# Fitting a minibinder to a strand, loop and helix of gluconokinase

The site on this Pseudooctadecabacter gluconokinase poses a mixed chemical problem. Isoleucine, leucine and proline side chains offer greasy surface, but arginines, an asparagine and backbone polar groups lie among them. A binder has to cover the first kind of surface while accommodating the second. All structures and binding effects described here come from computation, not from laboratory measurement.

Target sequence: MKIVVMGVAGCGKTTLGVAAAQELEAVFIDADDLHPQDNIDHMSAGKPLTDEMRWPWLDACGEALRSHDRIVLGCSALRRSYRDHLRNYVPDFRLVYPRVTEETIRDRFKRRTGHFMPERLISSQFRTLEPPTIDENPILMPASLPVQRAARLVASIVLAK

Starting binder: SLKEIFESMSPEERREFIERFAKIQKKKGKTRDEAYQILWMAGVFEADEEAFVLFSEIFVNLQ

The two are predicted to dock like this:
């Protein structure tokens, strides 16, 4: 059982991913914990990653998916090519997409004290975002759905095979 | 088009449509994913994201 929860920063990937992992008795791994230090430094400076910086990170994500029998990976995976890269490691992982508008994300970050996401990085993430296509068989989820309801629905869909 | 018909529906009409569609597809032996693809190809979920959640919740609870 291999699940990837994708989406932009602030969409609720971690909250949903943890709750879904609990429902499924799976391990949760946050892909952000798998970045090399250079990527962490680059993003902390408010700069978007390049594709060259993403590939080693996506390899680590793919290995995490491959090496665990029951896993939920929280990973932005904003472009189809990044998701296809993960599919080289696990061809049949289930993709979950908490869908949120750019306006909603901007509002969320405007309200935060200690905000770490510059507005230009929000714009960059939405420009990068290639929403999942039907051939990827995604579980689409409104990001406003209460997390426990969303997690139970994800579990029900994944187990209903 | 089915998208245009769906967009013209009231919220109650949309719920009734989704419930009827889910029952028909379940009776035909479709999986949730197969039935969802029909709605997606018709543009229904672009018109109403909440319809995806409603459809899936109804479908997985059908007997």
């Amino acid at each position: 059982m291999k699940i990837v929860v994708m989406g932009v920063a602030g969409c609720g990937k971690t909250t949903l991913g943890v709750a879904a992992a609990q429902e499924l008795e799976a391990v949760f791994i946050d892909a952000d914990d798998l970045h090399p230090q250079d990527n962490i430094d680059h993003m902390s400076a408010g700069k978007p990653l390049t594709d060259e910086m993403r590939w080693p990170w996506l390899d680590a994500c793919g290995e995490a998916l491959r090496s665990h029998d029951r896993i939920v990976l929280g990973c932005s995976a904003l472009r189809r090519s990044y998701r296809d890269h993960l599919r080289n490691y696990v061809p049949d992982f289930r993709l979950v997409y908490p869908r949120v508008t750019e306006e909603t994300i901007r509002d969320r970050f405007k309200r935060r004290t200690g905000h770490f996401m510059p507005e230009r990085l929000i714009s960059s993430q939405f420009r990068t975002l290639e929403p999942p296509t039907i051939d990827e068989n995604p579980i689409l989820m409104p990001a406003s759905l209460p997390v426990q309801r969303a997690a139970r629905l994800v579990a029900s869909i994944v187990l209903a095979k | 088009s089915l998208k245009e018909i769906f967009e013209s529906m009231s919220p109650e009409e949309r719920r009734e449509f989704i419930e009827r569609f889910a029952k028909i597809q379940k009776k035909k032996g479709k999986t949730r994913d197969e039935a969802y693809q029909i709605l997606w190809m018709a543009g229904v979920f672009e018109a109403d994201e909440e319809a995806f959640v409603l459809f899936s919740e109804i479908f997985v609870n059908l007997q």

The binder has 63 residues and meets the target mainly through helices 3 and 4. Residues numbered 94 and above belong to the target, and all lower numbers cited belong to the binder. Each step modifies the template, meaning the best design so far, and is judged against it.

## Around target Leu140 and Ile157

Step 1, p.Tyr36Arg/p.Phe52Gly, is strongly disfavored by the calculation. In the template, Tyr36 on helix 3 and Phe52 on helix 4 both rest against target Leu140. With both rings gone, the complex cannot be modelled confidently, so there are no new contacts to read. Loss of nonpolar cover is a plausible cause, though glycine may also weaken the helix. The template stays.

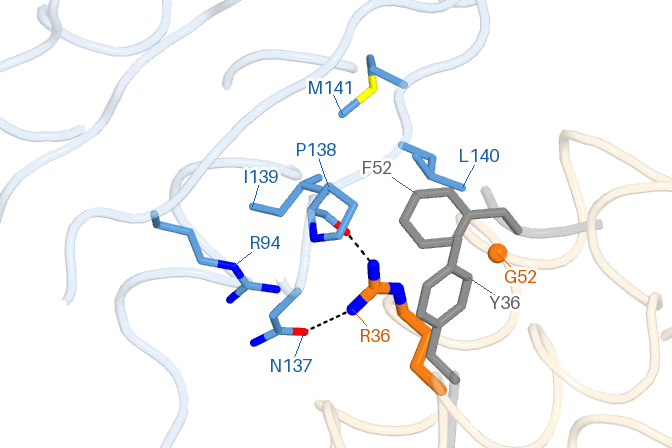
p.Tyr36Arg/p.Phe52Gly near target Asn137 and Leu140, with old side chains in gray, new ones in orange and target residues in blue. Only one of the repeated predictions is pictured each time, with dashes for its possible hydrogen bonds; the text follows the consensus of the predictions, so the two can differ.

Step 2, p.Arg32His/p.Met41Ala, is predicted to be very helpful. Arg32 on helix 3 lies against target Ile157 but brings its positive charge close to target Arg94. The smaller, mostly neutral histidine keeps the Ile157 contact, presumably without the repulsion. Ala41 only grazes Ile134, which methionine used to cover. Meanwhile, Tyr36 leaves Leu140 to hydrogen-bond with Asn137, and Glu50 reaches Pro142. This step cannot divide the credit, and the pair becomes the template.

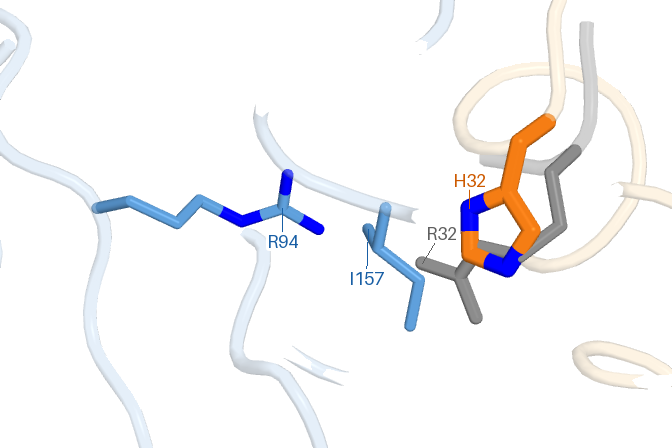
p.Arg32His beside target Arg94 and Ile157.

The calculation strongly disfavors step 3, p.His32Arg/p.Phe52Tyr. Arginine again approaches target Arg94. Tyr52 keeps phenylalanine's contacts with Ile139 and Leu140 and hydrogen-bonds to the Leu140 backbone, but no longer touches Ile157. Tyr36 also loses its bonds to Asn137 and the Pro138 backbone. The new hydrogen bond evidently fails to offset the combined costs, and neither replacement is kept.

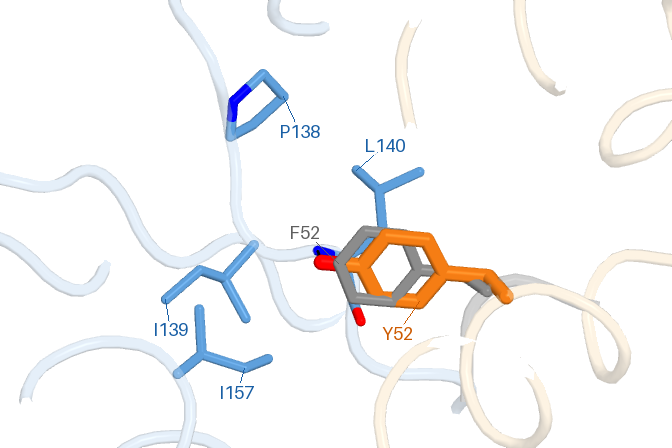
p.Phe52Tyr among target Ile139, Leu140 and Ile157.

Step 4, p.Phe52Glu/p.Val60Phe, is predicted to be very harmful. Glu52 forms a salt bridge with target Arg99 but gives up Ile139 and Ile157, and Tyr36 again loses its hydrogen bonds. Farther along helix 4, Phe60 extends valine's contact with Ser156 to Ile157 and Ala160. An ion pair is probably a poor exchange for a ring among nonpolar side chains, although Phe60 may share the blame.

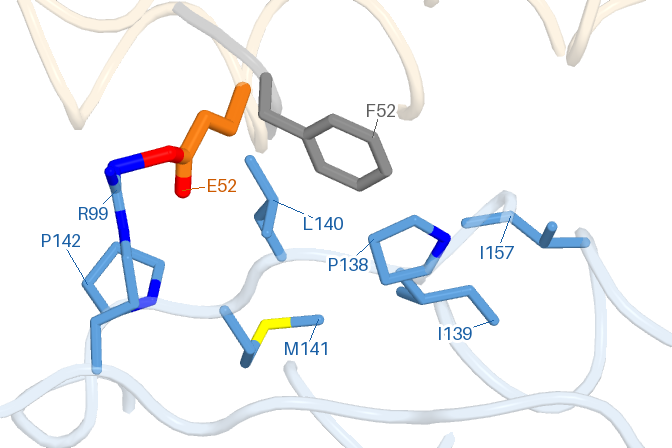
p.Phe52Glu with target Arg99, Ile139, Leu140 and Ile157.

Step 5 makes p.Phe52Tyr alone, and the calculation disfavors it. The ring still meets target Ile139 and Leu140 but loses Ile157, while binder Phe45 comes away from Leu140. The added hydroxyl appears to unsettle this hydrophobic cluster, so Phe52 stays.

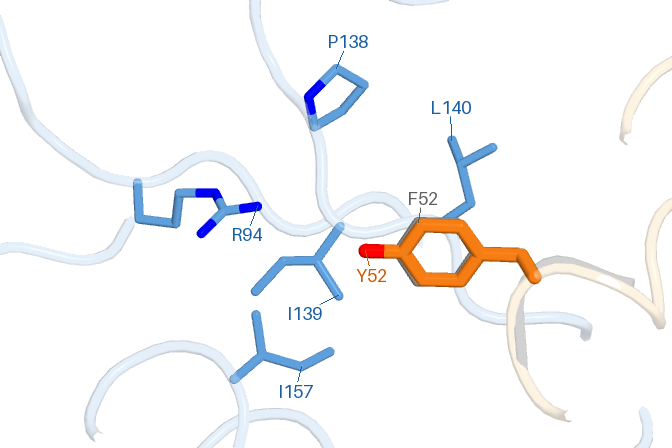
p.Phe52Tyr with target Arg94, Ile139, Leu140 and Ile157.

## Helix 3 at the Ile134 to Pro138 loop

Step 6, p.Glu7Lys/p.Gln37Lys, is favored by the calculation. Position 7, on helix 1, has no lasting target contact with either side chain. Gln37 touches target Ile134 and hydrogen-bonds to its backbone and to Asn137, whereas Lys37 lies along both residues without those bonds. Lysine's long aliphatic stem may suit the loop, or the more positive overall charge may matter, but the contacts do not explain the gain. Both replacements enter the template.

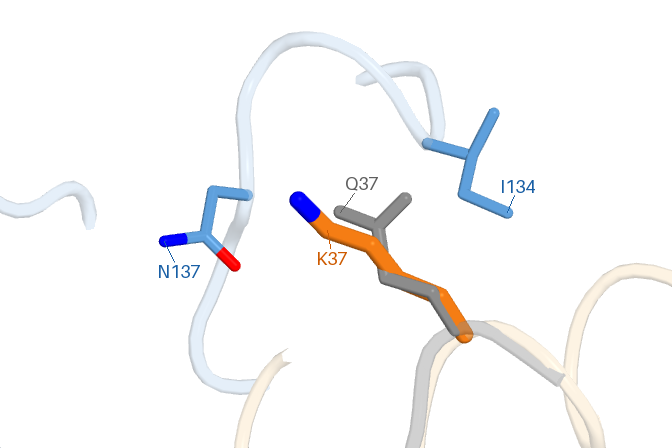
p.Gln37Lys next to target Ile134 and Asn137.

A harmful effect is predicted for step 7, p.Glu13Lys/p.Tyr36Phe. Position 13, on helix 2, stays clear of the target before and after. Phe36 still touches target Asn137, but without a hydroxyl it cannot hydrogen-bond to that residue or to the Pro138 backbone. This is the likelier cause, though the charge reversal could contribute. The template is unchanged.

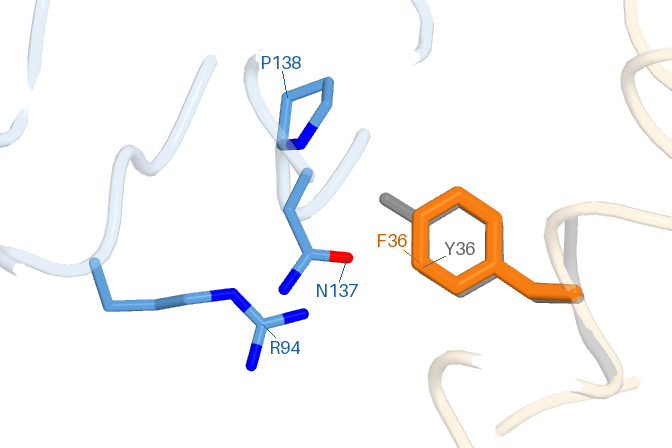
p.Tyr36Phe near target Arg94, Asn137 and Pro138.

Step 8, p.His32Arg by itself, is heavily disfavored by the calculation. The side chain keeps target Ile157 but returns a positive charge to the vicinity of Arg94. Packing is also lost elsewhere, between Tyr36 and Asn137, Phe52 and Ile157, and Val53 and Leu153. This isolated reversal suggests that removing the arginine accounts for much of the gain in step 2. His32 remains.

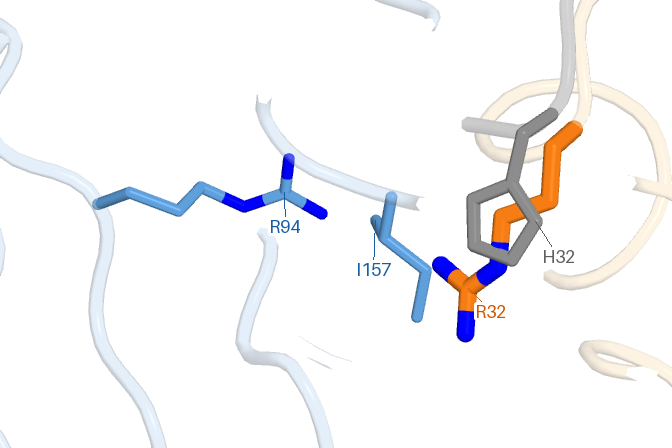
p.His32Arg with target Arg94 and Ile157.

Step 9, p.Asp33Arg/p.Lys37Val, is predicted to be harmless but brings no advantage. Arg33 gives up aspartate's salt bridge with target Arg94 and its hydrogen bond to Asn137, bonding instead to the Asp135 backbone. Val37 touches only Ile134. Elsewhere, Leu62 gains Leu153 and Ser156, while Tyr36 loses its Pro138 bond and Phe52 loses Ile157. Gains and losses may cancel, and the salt bridge seems dispensable in this combination. The template keeps Asp33 and Lys37.

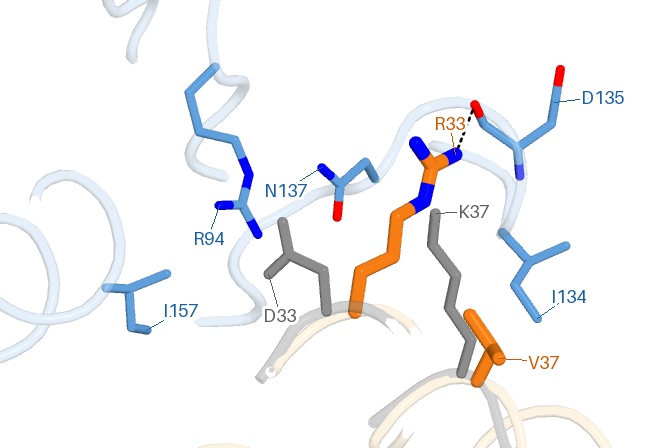
p.Asp33Arg/p.Lys37Val with target Arg94, Ile134, Asp135 and Asn137.

## The target helix at Leu153 to Ala160 and the neighboring loop

For step 10, p.His32Phe/p.Ser56Ile, the prediction is a very harmful change. Phe32 meets target Ile157 as histidine does, and Ile56 on helix 4 meets Leu153 and Ile157 as serine does. The extra hydrophobic bulk finds no new partners, and Trp40 loses Thr133. Crowding that shifts the binder is one possible reading. Both replacements are dropped.

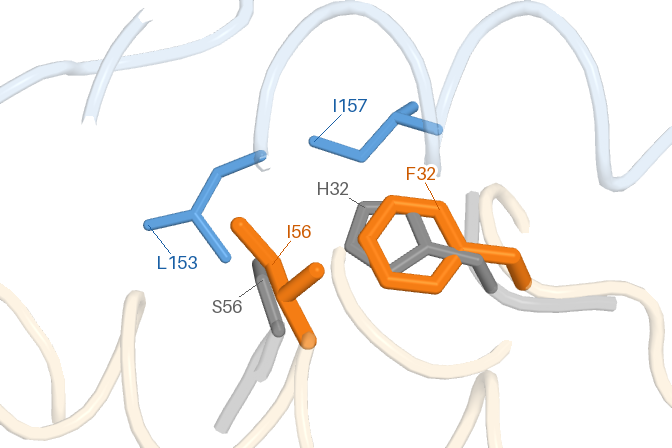
p.His32Phe/p.Ser56Ile against target Leu153 and Ile157.

Step 11, p.Tyr36Phe alone, is disfavored by the calculation. The hydrogen bonds to target Asn137 and the Pro138 backbone disappear again, and binder Glu49 loses contact with Arg99. Removing the hydroxyl is thus enough to give a setback like that of step 7, and Tyr36 stays.

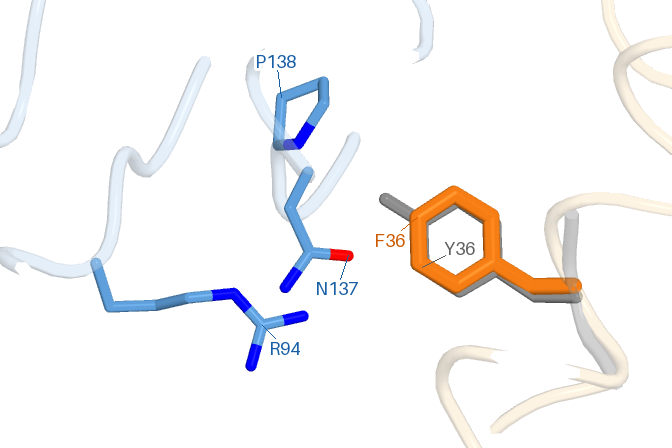
p.Tyr36Phe beside target Asn137 and Pro138.

Step 12, p.Val60Leu, is predicted to be helpful. Valine, near the end of helix 4, touches only target Ser156, while the longer leucine also reaches Ile157. Binder Leu62 settles against Ser156, and Lys37 gains a hydrogen bond to Asn137. Greater nonpolar reach and leucine's stronger preference for helices could both contribute. Leu60 joins the template.

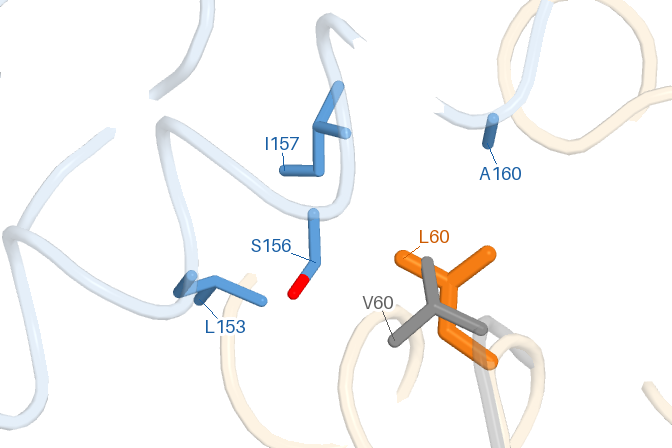
p.Val60Leu along target Leu153, Ser156, Ile157 and Ala160.

The calculation disfavors step 13, p.His32Phe alone. Contact with target Ile157 persists, but the bond from Lys37 to Asn137 is lost. Histidine therefore seems to offer more than the absence of a charge, perhaps through its compact, polar ring, and it is retained. The milder penalty than in step 10 hints that Ile56 carries its own cost, although the templates differ.

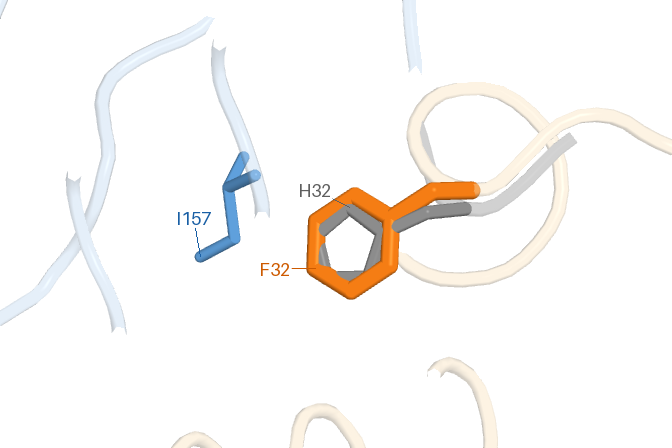
p.His32Phe against target Ile157.

## The Asn137 loop and the surface along helix 4

Step 14, p.Lys37Ser, is predicted to be very harmful. Lysine spans target Ile134 and Asn137 and hydrogen-bonds to the latter, whereas serine scarcely reaches Ile134. Since Val37 maintains that packing and is tolerated alongside Arg33, lost cover of Ile134 may matter more than lost charge. Lys37 stays.

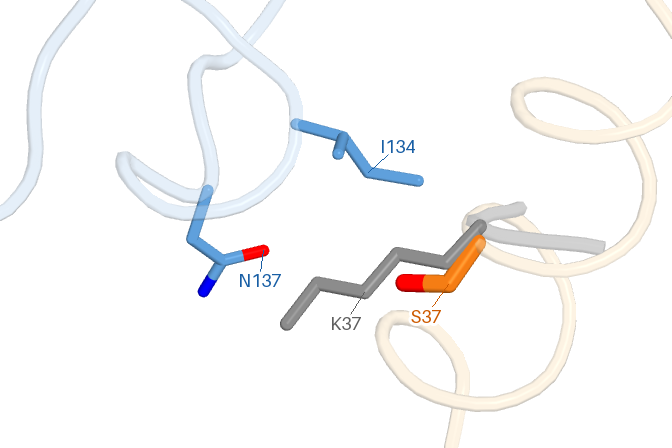
p.Lys37Ser facing target Ile134 and Asn137.

Step 15, p.His32Tyr/p.Lys37Asn, is strongly disfavored by the calculation. Tyr32 keeps target Ile157 and Asn37 keeps Ile134, but position 37 lets go of Asn137, and Tyr36 loses its bond there too. Phe52 gains Met141 and Pro142, while Phe45 leaves Leu140 and Val53 leaves Leu153. The binder appears to shift, for which either replacement could be responsible, and neither is kept.

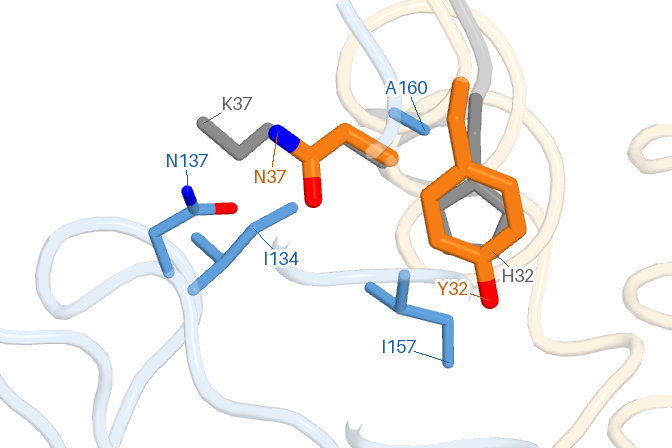
p.His32Tyr/p.Lys37Asn with target Ile134, Asn137 and Ile157.

Step 16, p.Glu50Ala/p.Leu60Tyr, is predicted to be harmful. Shortening Glu50 on helix 4 removes its contact with target Pro142. Tyr60 adds Ala160 to leucine's partners, but Leu62 comes off Ser156. As in step 4, a ring here reaches farther without rescuing the pair, and its own effect remains unresolved. The template stands.

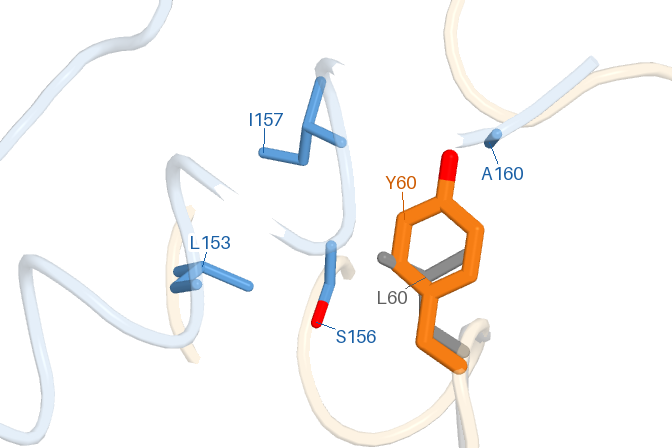
p.Leu60Tyr with target Ser156, Ile157 and Ala160.

Step 17, p.Tyr36Trp/p.Val53Ile, is disfavored by the calculation. Trp36 rests on target Leu140 instead of bonding to Asn137 and Pro138, and Lys37 also loses its Asn137 bond. Ile53 adds Met141 to valine's contacts with Pro142, Leu145 and Leu153. Given step 11, the lost polar anchoring is the likelier cost, but Ile53 is not tested separately. Neither replacement carries forward.

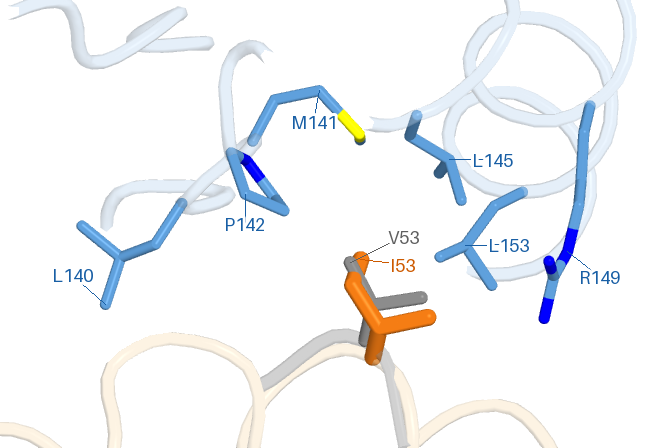
p.Val53Ile among target Met141, Pro142, Leu145 and Leu153.

## What the site asks of a binder

The best design is the template from step 12, carrying p.Glu7Lys/p.Arg32His/p.Gln37Lys/p.Met41Ala/p.Val60Leu. The calculation strongly favors it over the start and models its interface confidently.

Final binder: SLKEIFKSMSPEERREFIERFAKIQKKKGKTHDEAYKILWAAGVFEADEEAFVLFSEIFLNLQ

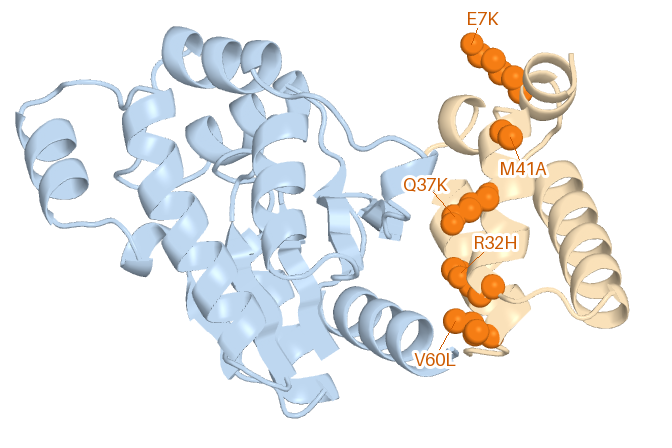
The whole final complex, with the target in pale blue, the binder in pale orange and side chains that differ from the start as orange spheres.

The predictions favor a hydrophobic center, with Phe52 against target Ile139, Leu140 and Ile157, and Leu60 reaching Ser156 and Ile157. Trp40 and Phe45 also cover Leu140, Val53 meets Pro142, Leu145 and Leu153, and the small Ser56 fits against Leu153. Of these supporting residues, Trp40 and Phe45 are never varied, and the others only in pairs.

At the target loop, the predictions favor Tyr36, whose hydroxyl engages Asn137 and the Pro138 backbone, and a side chain at 37 substantial enough to cover Ile134, with lysine the best supported. Histidine is preferred at 32. Asp33 and Glu57 pair with target Arg94 and Arg149, though neither salt bridge is shown to be essential.

The clearest things to avoid are arginine or phenylalanine at 32, removal of the hydroxyl at 36, serine at 37 and an added hydroxyl at 52. New contacts are not predicted to be enough when they come at the expense of the hydrophobic center or the hydrogen bonds to the loop.